# A minibinder against an EVE domain-containing protein

The starting design was a helical minibinder of 65 residues, set against an EVE domain-containing protein from Micrococcales.

Target sequence, possibly a single domain of the protein: MPARLGGTPLRRGKLTSMDSVATPSRSDAHWLLPINPAAHAEHQPDDWRTRSDATAVWAAIGRSQPLERWCLRSGYRTMRAGDVIWAYLAVRQEVCAFGRVRAVVEADGAWFVDVTWDEHATRALNRSPVARGRFGQVPMSTCRARATAVEVLCCAMEDLL

Starting binder: GFLEVLARLGVDPDDDDNRDFVRRLFDIHIAAHGDTAASRDRFVEYSQQFARGEISEEELLRKLR

Co-folded model of the target and the binder:
Amino acid sequence: MPARLGGTPLRRGKLTSMDSVATPSRSDAHWLLPINPAAHAEHQPDDWRTRSDATAVWAAIGRSQPLERWCLRSGYRTMRAGDVIWAYLAVRQEVCAFGRVRAVVEADGAWFVDVTWDEHATRALNRSPVARGRFGQVPMSTCRARATAVEVLCCAMEDLL
Amino acid sequence: GFLEVLARLGVDPDDDDNRDFVRRLFDIHIAAHGDTAASRDRFVEYSQQFARGEISEEELLRKLR
């Protein structure tokens, strides 16, 4: 009766408990958050538009402003805490970060999203961003990711982690 | 018209958030310049510059007005 001879299941990758969010599922509501890195141009490396990875680009944005709060021009009526949110870099036309909505807040006549970014997953996405051409959606403003985009992004996360 | 520029931008008309965003911008532009072939061409050009991150939203609004 060899109940345990196969050993302990292998864990694929390891998320730190301090900066981890729940792994995205296809049943979550998913959002694309377009971010324009050119608004942070003074912090960007010289070749930020064409680099193969987004690590320095994402870091430069974070030096320019807090990464945890973003103005919403759309989506705030239906976006909810716990929803999946993906940072889309407009110039590079690629998704580079994964997080979850912590809160949707109205302040001073404007709407904002507070986001908890998954640090480990975001570092992996920075090194291997998901190009818009793979998921086929054009995020002009914050928008629900369509089913095709959700599938591509979830698969990419599974492969990276 | 609006459906034309939406298609030229590659925005699915069933993508409510993106469609409504483009609608708001288009309404600003045609209020200033009318809905002509030339104004639609400029709207698409400026909107594509914005979508590619070449100009900010503030600069886009200045160009549309």

Binder helix 2 lay along target residues 138–143. Its Asn18 hydrogen-bonded to the backbone of target Val138, Met140 and Ser141, while its Phe21 and Val22 rested against target Met140. In the preceding loop, binder Asp12 formed a salt bridge with target Arg146. Further along, binder Arg52 and Ile55 made backbone hydrogen bonds to target Val91 and Asn36, respectively, and binder Glu57 paired with target Arg73.

All structures and changes in binding came from a computational model's assessment of each interface, and none was measured. Each design was made by editing the parent, the best binder up to that point.

## Helix 2 and the flanking loops

Gly10→Trp/Phe50→Met lowered predicted affinity. Binder Gly10, in the loop, had only grazed target Val138, as Phe50 in helix 3 had grazed target Met140. The variant could not be placed reliably. Tryptophan may have crowded the loop, but its effect could not be separated from that of losing the phenyl ring.

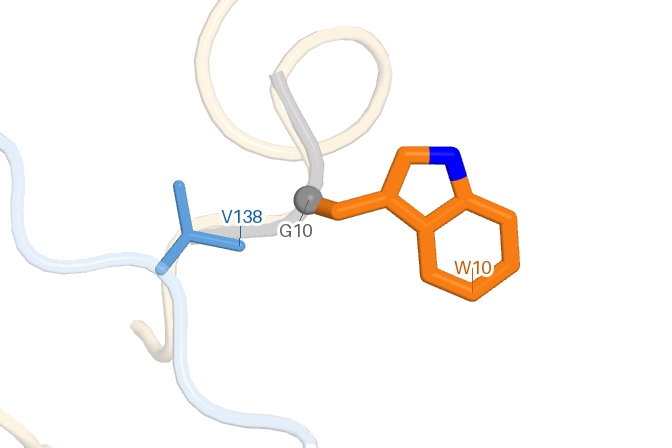
Gly10→Trp overlaid on the parent's pose near target Val138, with the old side chain in gray, the new in orange and target residues in blue. These views use one predicted model apiece and draw its polar contacts as dashes; the text follows the consensus of the predictions, so the two can differ.

With Val11→Asn, predicted affinity fell. The binder's loop valine had been just within reach of target Met140, and no dependable pose emerged with asparagine. A polar amide is probably a poor neighbor for methionine's greasy side chain.

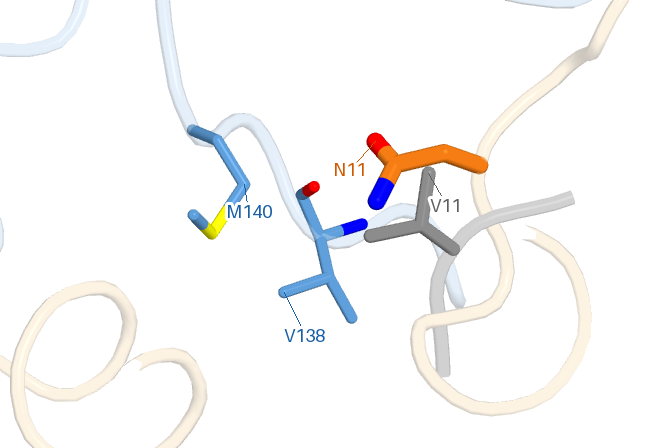
Val11→Asn beside target Val138 and Met140.

Asp17→Leu/Asn18→Tyr gave lower predicted affinity and an uncertain pose. In helix 2, binder Asp17 had touched target Ser74 and Cys143 and hydrogen-bonded to the backbone of target Gly75. Leucine's side chain cannot make such a bond, and tyrosine was probably too large to reproduce binder Asn18's bonds to the target backbone.

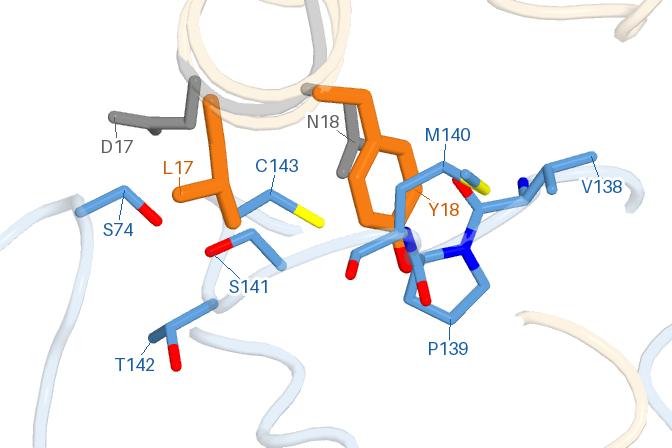
Asp17→Leu/Asn18→Tyr overlaid on the parent's pose, with target Ser74 and Val138 through Cys143.

After Asp17→Tyr/Phe21→Lys, predicted affinity was lower. The edits replaced a short hydrogen-bonding group with a bulky ring and put a charge where binder Phe21 had covered target Met140 and Ser141. Either could have been costly, and there was no trustworthy pose to tell them apart.

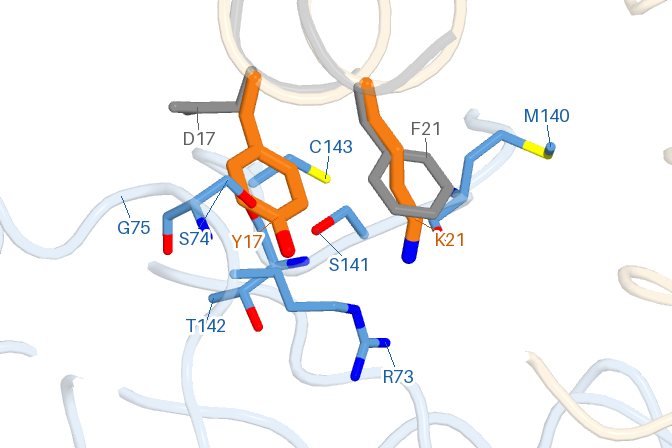
Asp17→Tyr/Phe21→Lys overlaid on the parent's pose, near target Ser74, Gly75, Met140 and Ser141.

Phe21→Val/Glu57→Tyr left predicted affinity about level, and the parent was retained. The smaller valine still reached target Ser141 but lost target Met140. In helix 4, binder Tyr57 lay against target Arg73 without the glutamate's salt bridge. The edits might each have been neutral, or might have offset one another.

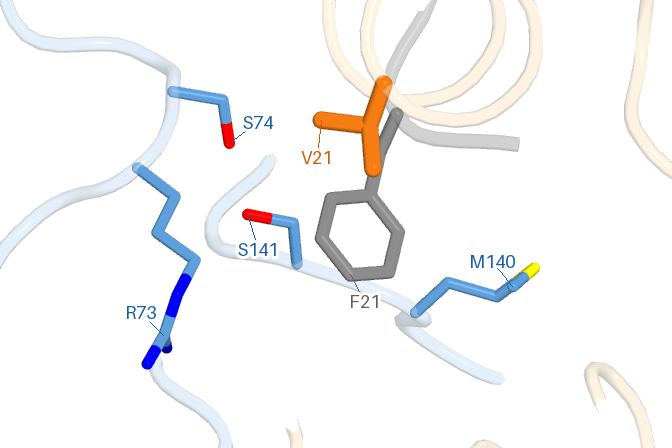
Phe21→Val among target Arg73, Ser74, Met140 and Ser141.

Val11→Ala/Phe21→His brought predicted affinity down and left the binder's placement unsettled. Both original side chains had been near target Met140, the valine only marginally. Shortening one and making the other more polar plausibly thinned the hydrophobic cover around that methionine.

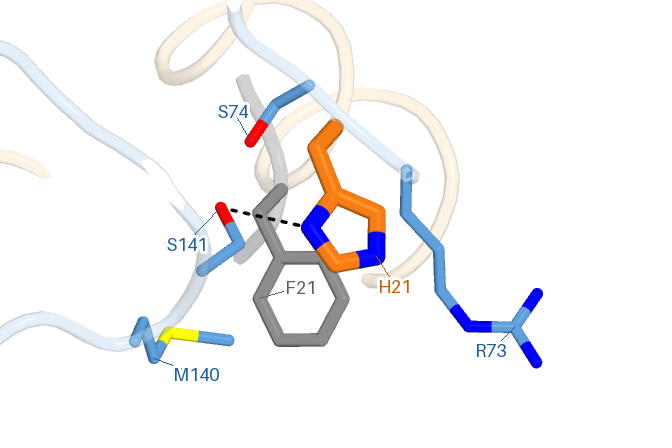
Phe21→His with target Arg73, Ser74, Met140 and Ser141.

For Asp15→Val/Gly53→Lys, predicted affinity fell. Binder Asp15 had hydrogen-bonded to target Gln137, which a valine side chain cannot do. Binder Gly53, in the loop after helix 3, had skimmed target Asn36, Ala38, Ala90 and Val91, where lysine may have been awkward to fit. No reliable pose was available to check either idea.

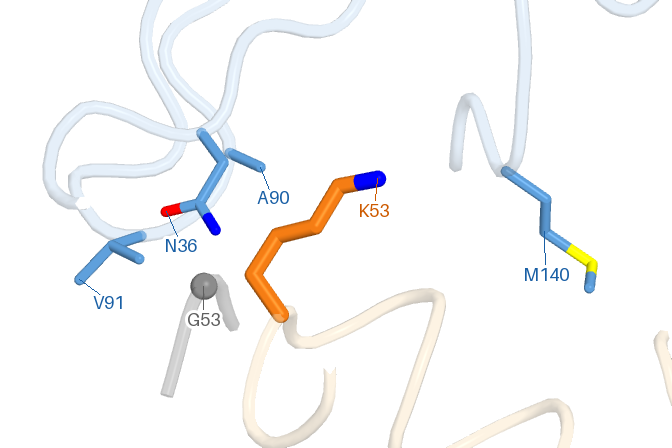
Gly53→Lys near target Asn36, Ala90, Val91 and Met140.

## The target's arginines and exposed backbone

Glu57→Tyr alone raised predicted affinity, and this design became the parent. Binder Tyr57 stayed against target Arg73, although the salt bridge was gone, as was binder Asp17's bond to target Gly75. An aromatic ring can pair well with arginine's flat, charged end, which may explain the gain. By comparison, Phe21→Val appeared to have cancelled this benefit in the earlier design.

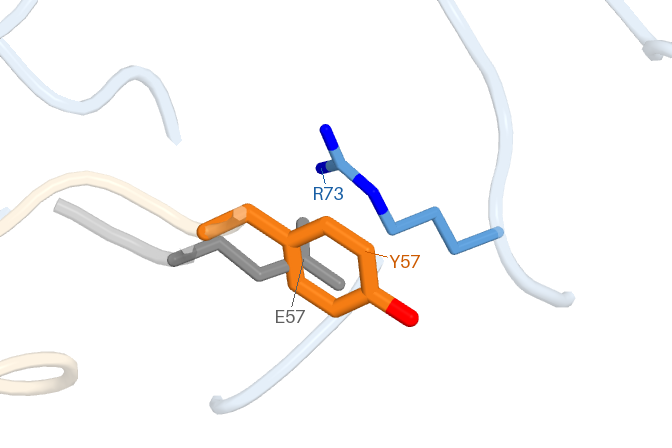
Glu57→Tyr beside target Arg73.

With Asn18→Leu/Gly53→Leu, predicted affinity fell sharply, and the complex could not be modelled with confidence. Leucine is close to asparagine in size but lacks the amide through which binder Asn18 had engaged the target backbone. The other leucine added bulk to the loop after helix 3, so the loss could not be assigned to one site.

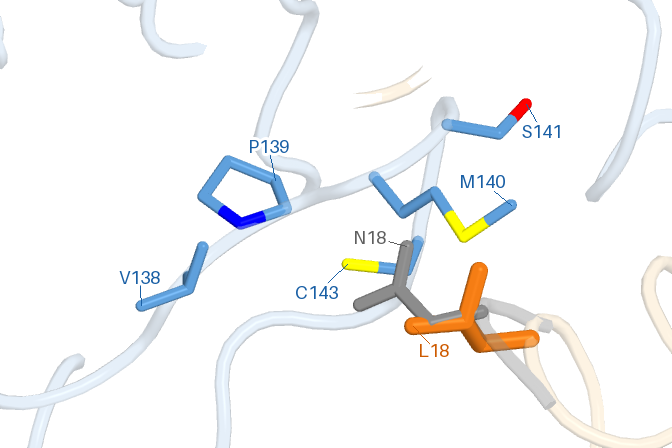
Asn18→Leu with target Val138 through Ser141 and Cys143.

Asp12→Glu/Asp17→Asn made predicted affinity much higher, and both edits were carried forward. Binder Glu12 leaned on target Arg146, while the salt bridge to that arginine passed from binder position 12 to Asp14. Binder Asn17 kept the contacts that aspartate had made in the parent, touching target Cys143 and hydrogen-bonding to the backbone of target Arg144. The gain may have come from the rearranged charge pairing, or from a neutral amide being easier to bury than a carboxylate.

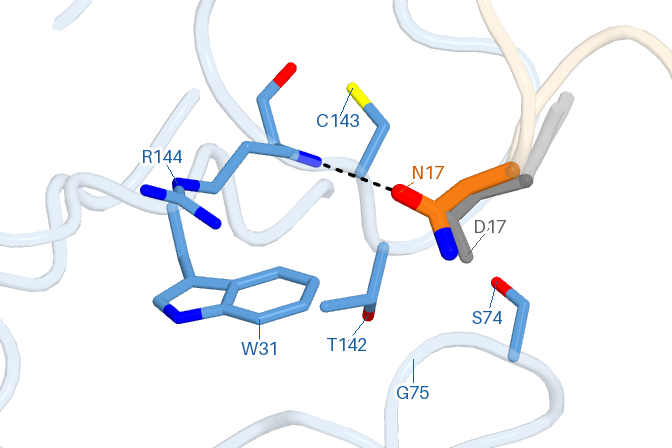
Asp17→Asn among target Trp31, Ser74, Gly75 and Thr142 through Arg144.

## Around target Met140

Val11→Ile/Asp41→Ser raised predicted affinity and gave the new parent. The larger Ile11 of the binder settled against target Met140, which valine had only brushed. Binder Phe50 also gained contact with that methionine, while binder Asn18 and Ala51 ceased to pack against it. Position 41, in binder helix 3, had no lasting target contact before or after, so improved hydrophobic packing was the likelier cause, though neither edit was tested alone.

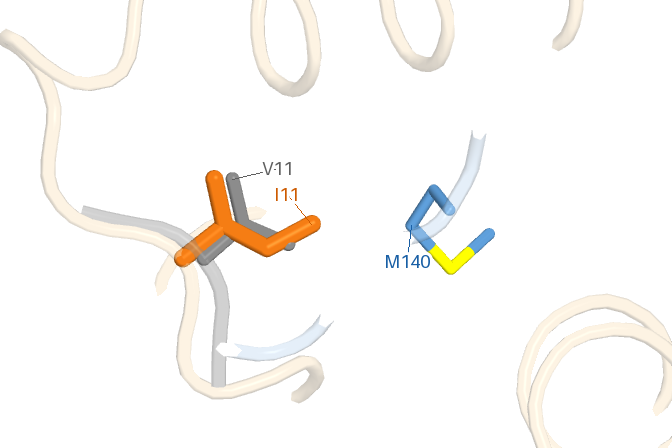
Val11→Ile beside target Met140.

Asn18→Ser sent predicted affinity far lower. Binder Asn18 had bonded to the backbone of target Val138, Met140 and Ser141 and rested on target Cys143, whereas serine made only glancing contact along that stretch. Polarity alone was apparently insufficient: the site seemed to need the amide's reach and its ability both to donate and to accept hydrogen bonds.

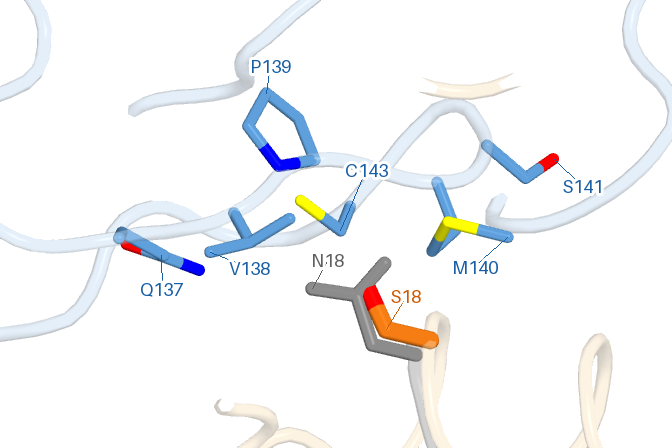
Asn18→Ser with target Gln137 through Ser141 and Cys143.

Ser47→Ile, in helix 3, caused a large fall in predicted affinity. The serine had scarcely met target Met140. Isoleucine pressed against it, as did binder Leu9, but binder Phe50 lost its contact. The branched side chain may have displaced a better arrangement, a reminder that added hydrophobic contact need not improve the fit.

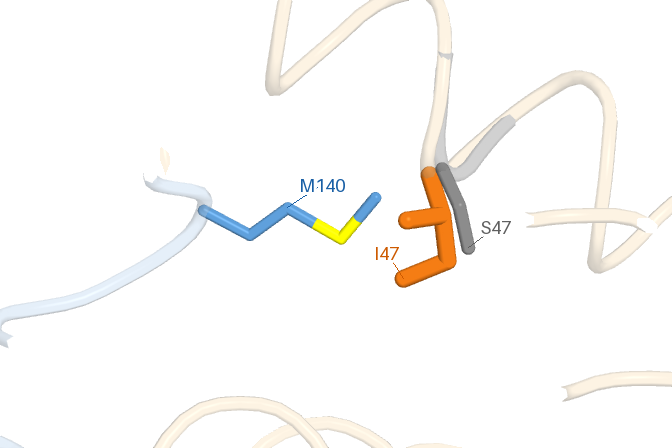
Ser47→Ile beside target Met140.

Under Asn18→Pro/Ser47→Tyr, predicted affinity was far lower, with no credible pose. Proline removed the binder amide that had bonded to the target backbone and may also have distorted helix 2. Tyrosine put a large ring near target Met140, where isoleucine had already fared poorly.

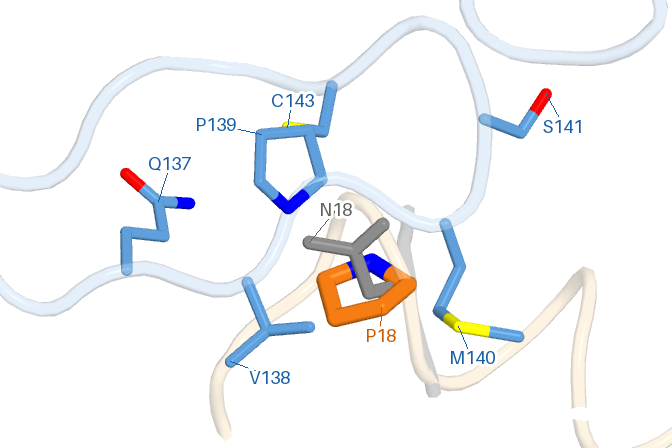
Asn18→Pro overlaid on the parent's pose, with target Gln137 through Ser141 and Cys143.

## The end of helix 3 and the acidic loop

Arg52→Leu/Gly53→Lys lowered predicted affinity. Binder Leu52 touched target Gln93 but lacked Arg52's backbone-to-backbone bond with target Val91. Binder Lys53 kept the backbone bond that glycine made to target Asn36 in this parent, and lay against target Asn36 and Ala90. Elsewhere, binder Ala51 regained target Met140, while binder Asn18 lost its bond to target Ser141. The new packing apparently did not repay the lost hydrogen bonds.

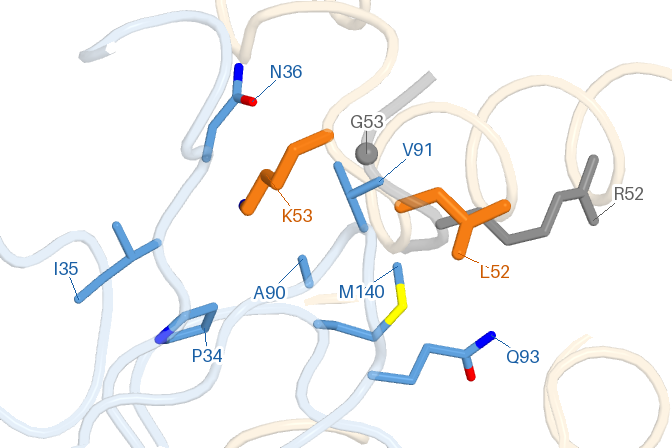
Arg52→Leu/Gly53→Lys near target Asn36, Ala90, Val91 and Gln93.

With Asp14→Val/Ser47→Trp, predicted affinity fell steeply and the binder had no well-defined placement. Valine removed the loop charge that had paired with target Arg146, and tryptophan probably crowded the space beside target Met140. Since enlarging binder position 47 had been damaging by itself, the worth of the salt bridge remained unclear.

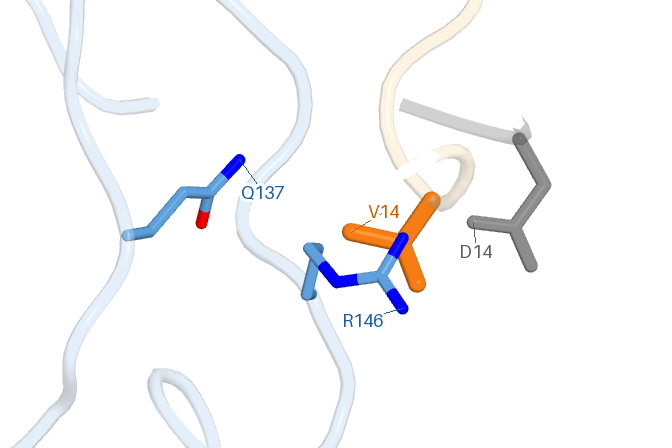
Asp14→Val overlaid on the parent's pose, with target Gln137 and Arg146.

For Tyr46→Phe/Glu54→Leu, predicted affinity rose, and both edits were kept. Binder Glu54 had made no steady contact from its loop, but leucine rested against target Arg49, plausibly using the nonpolar stem of the arginine. Binder position 46, in helix 3, had no persistent target contact with either ring, though an indirect contribution could not be excluded.

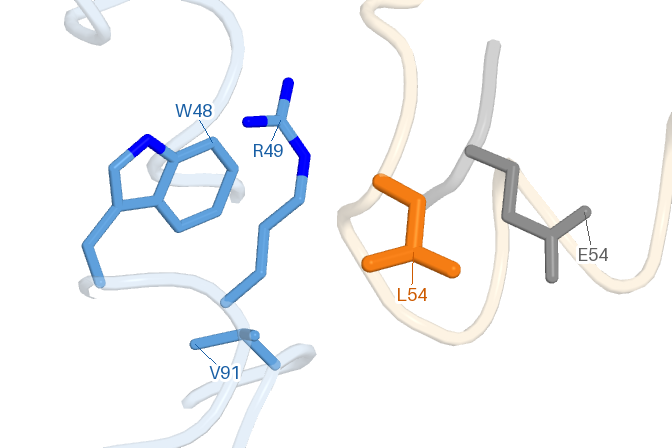
Glu54→Leu with target Trp48, Arg49 and Val91.

Asp14→Gln/Gly53→Phe left predicted affinity much lower and the pose in doubt. Neutral glutamine could not preserve the salt bridge to target Arg146. Phenylalanine probably lacked room where binder Gly53 had lightly touched target Asn36, Pro37, Ala38, Trp48, Ala90 and Val91.

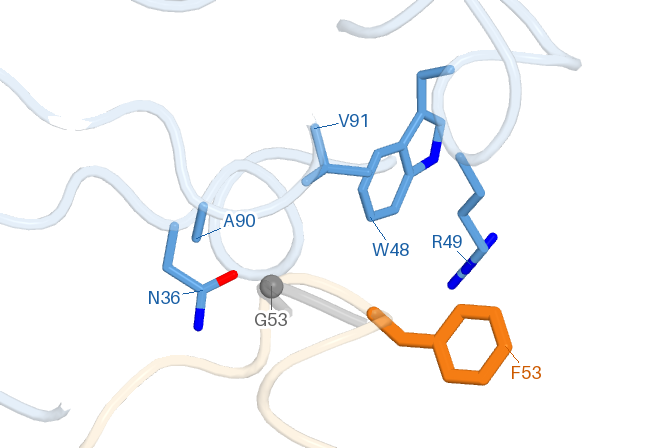
Gly53→Phe overlaid on the parent's pose, near target Asn36, Trp48, Arg49, Ala90 and Val91.

Gly53→Leu by itself lowered predicted affinity sharply. The glycine's light contacts around target Asn36 and Val91 gave way to a complex that could not be placed reliably, even with binder Asn18 and Asp14 intact. The loop may have needed glycine's small size, or a backbone shape that other residues adopt poorly.

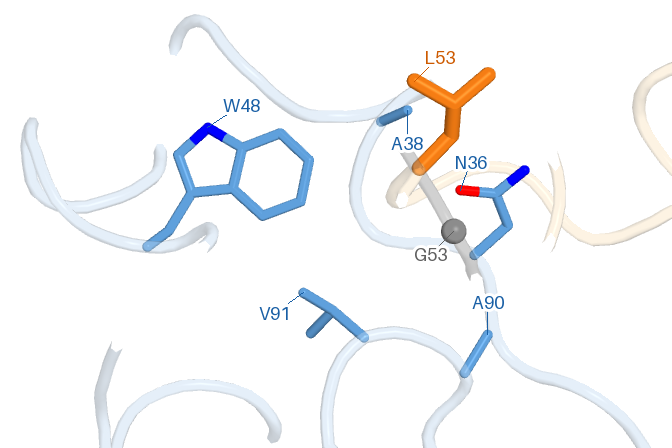
Gly53→Leu overlaid on the parent's pose, near target Asn36, Ala38, Trp48, Ala90 and Val91.

## The whole interface

The best design carried Val11→Ile/Asp12→Glu/Asp17→Asn/Asp41→Ser/Tyr46→Phe/Glu54→Leu/Glu57→Tyr. Its predicted affinity was far higher than that of the starting design, and its interface was modelled with confidence.

Best design: GFLEVLARLGIEPDDDNNRDFVRRLFDIHIAAHGDTAASRSRFVEFSQQFARGLISYEELLRKLR

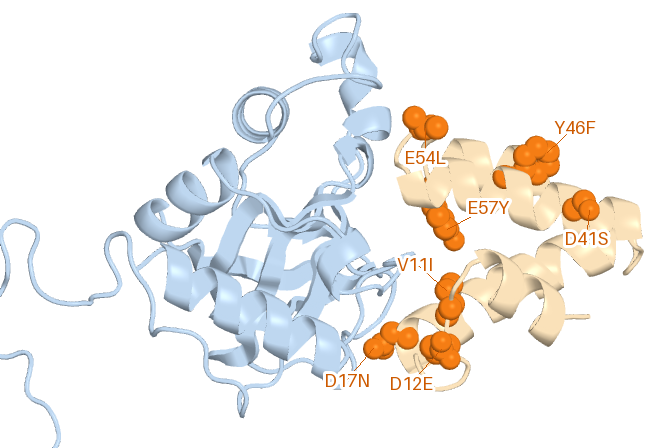
The whole final complex, with the target in pale blue, the binder in pale orange and side chains that differ from the start as orange spheres.

The predictions favored a binder that met the target's exposed backbone with short amides: binder Asn18 at target Val138, Met140 and Ser141, and binder Asn17 at target Arg144. They also favored a hydrophobic surround for target Met140, supplied by binder Ile11, Phe21, Val22 and Phe50.

The target's arginines suited different partners. Target Arg146 was met by an acidic loop holding binder Glu12 and Asp14, whereas target Arg73 and Arg49 were met by binder Tyr57 and Leu54 in place of glutamates. Of the retained edits, only the tyrosine was tested alone.

The predictions argued against replacing binder Asn18, enlarging binder Ser47 or Gly53, and putting smaller or more polar residues at binder positions 11 and 21. They also supported preserving the backbone bonds from binder Arg52 and Ile55 to target Val91 and Asn36. A small residue that hardly touched this target was not necessarily a space waiting to be filled.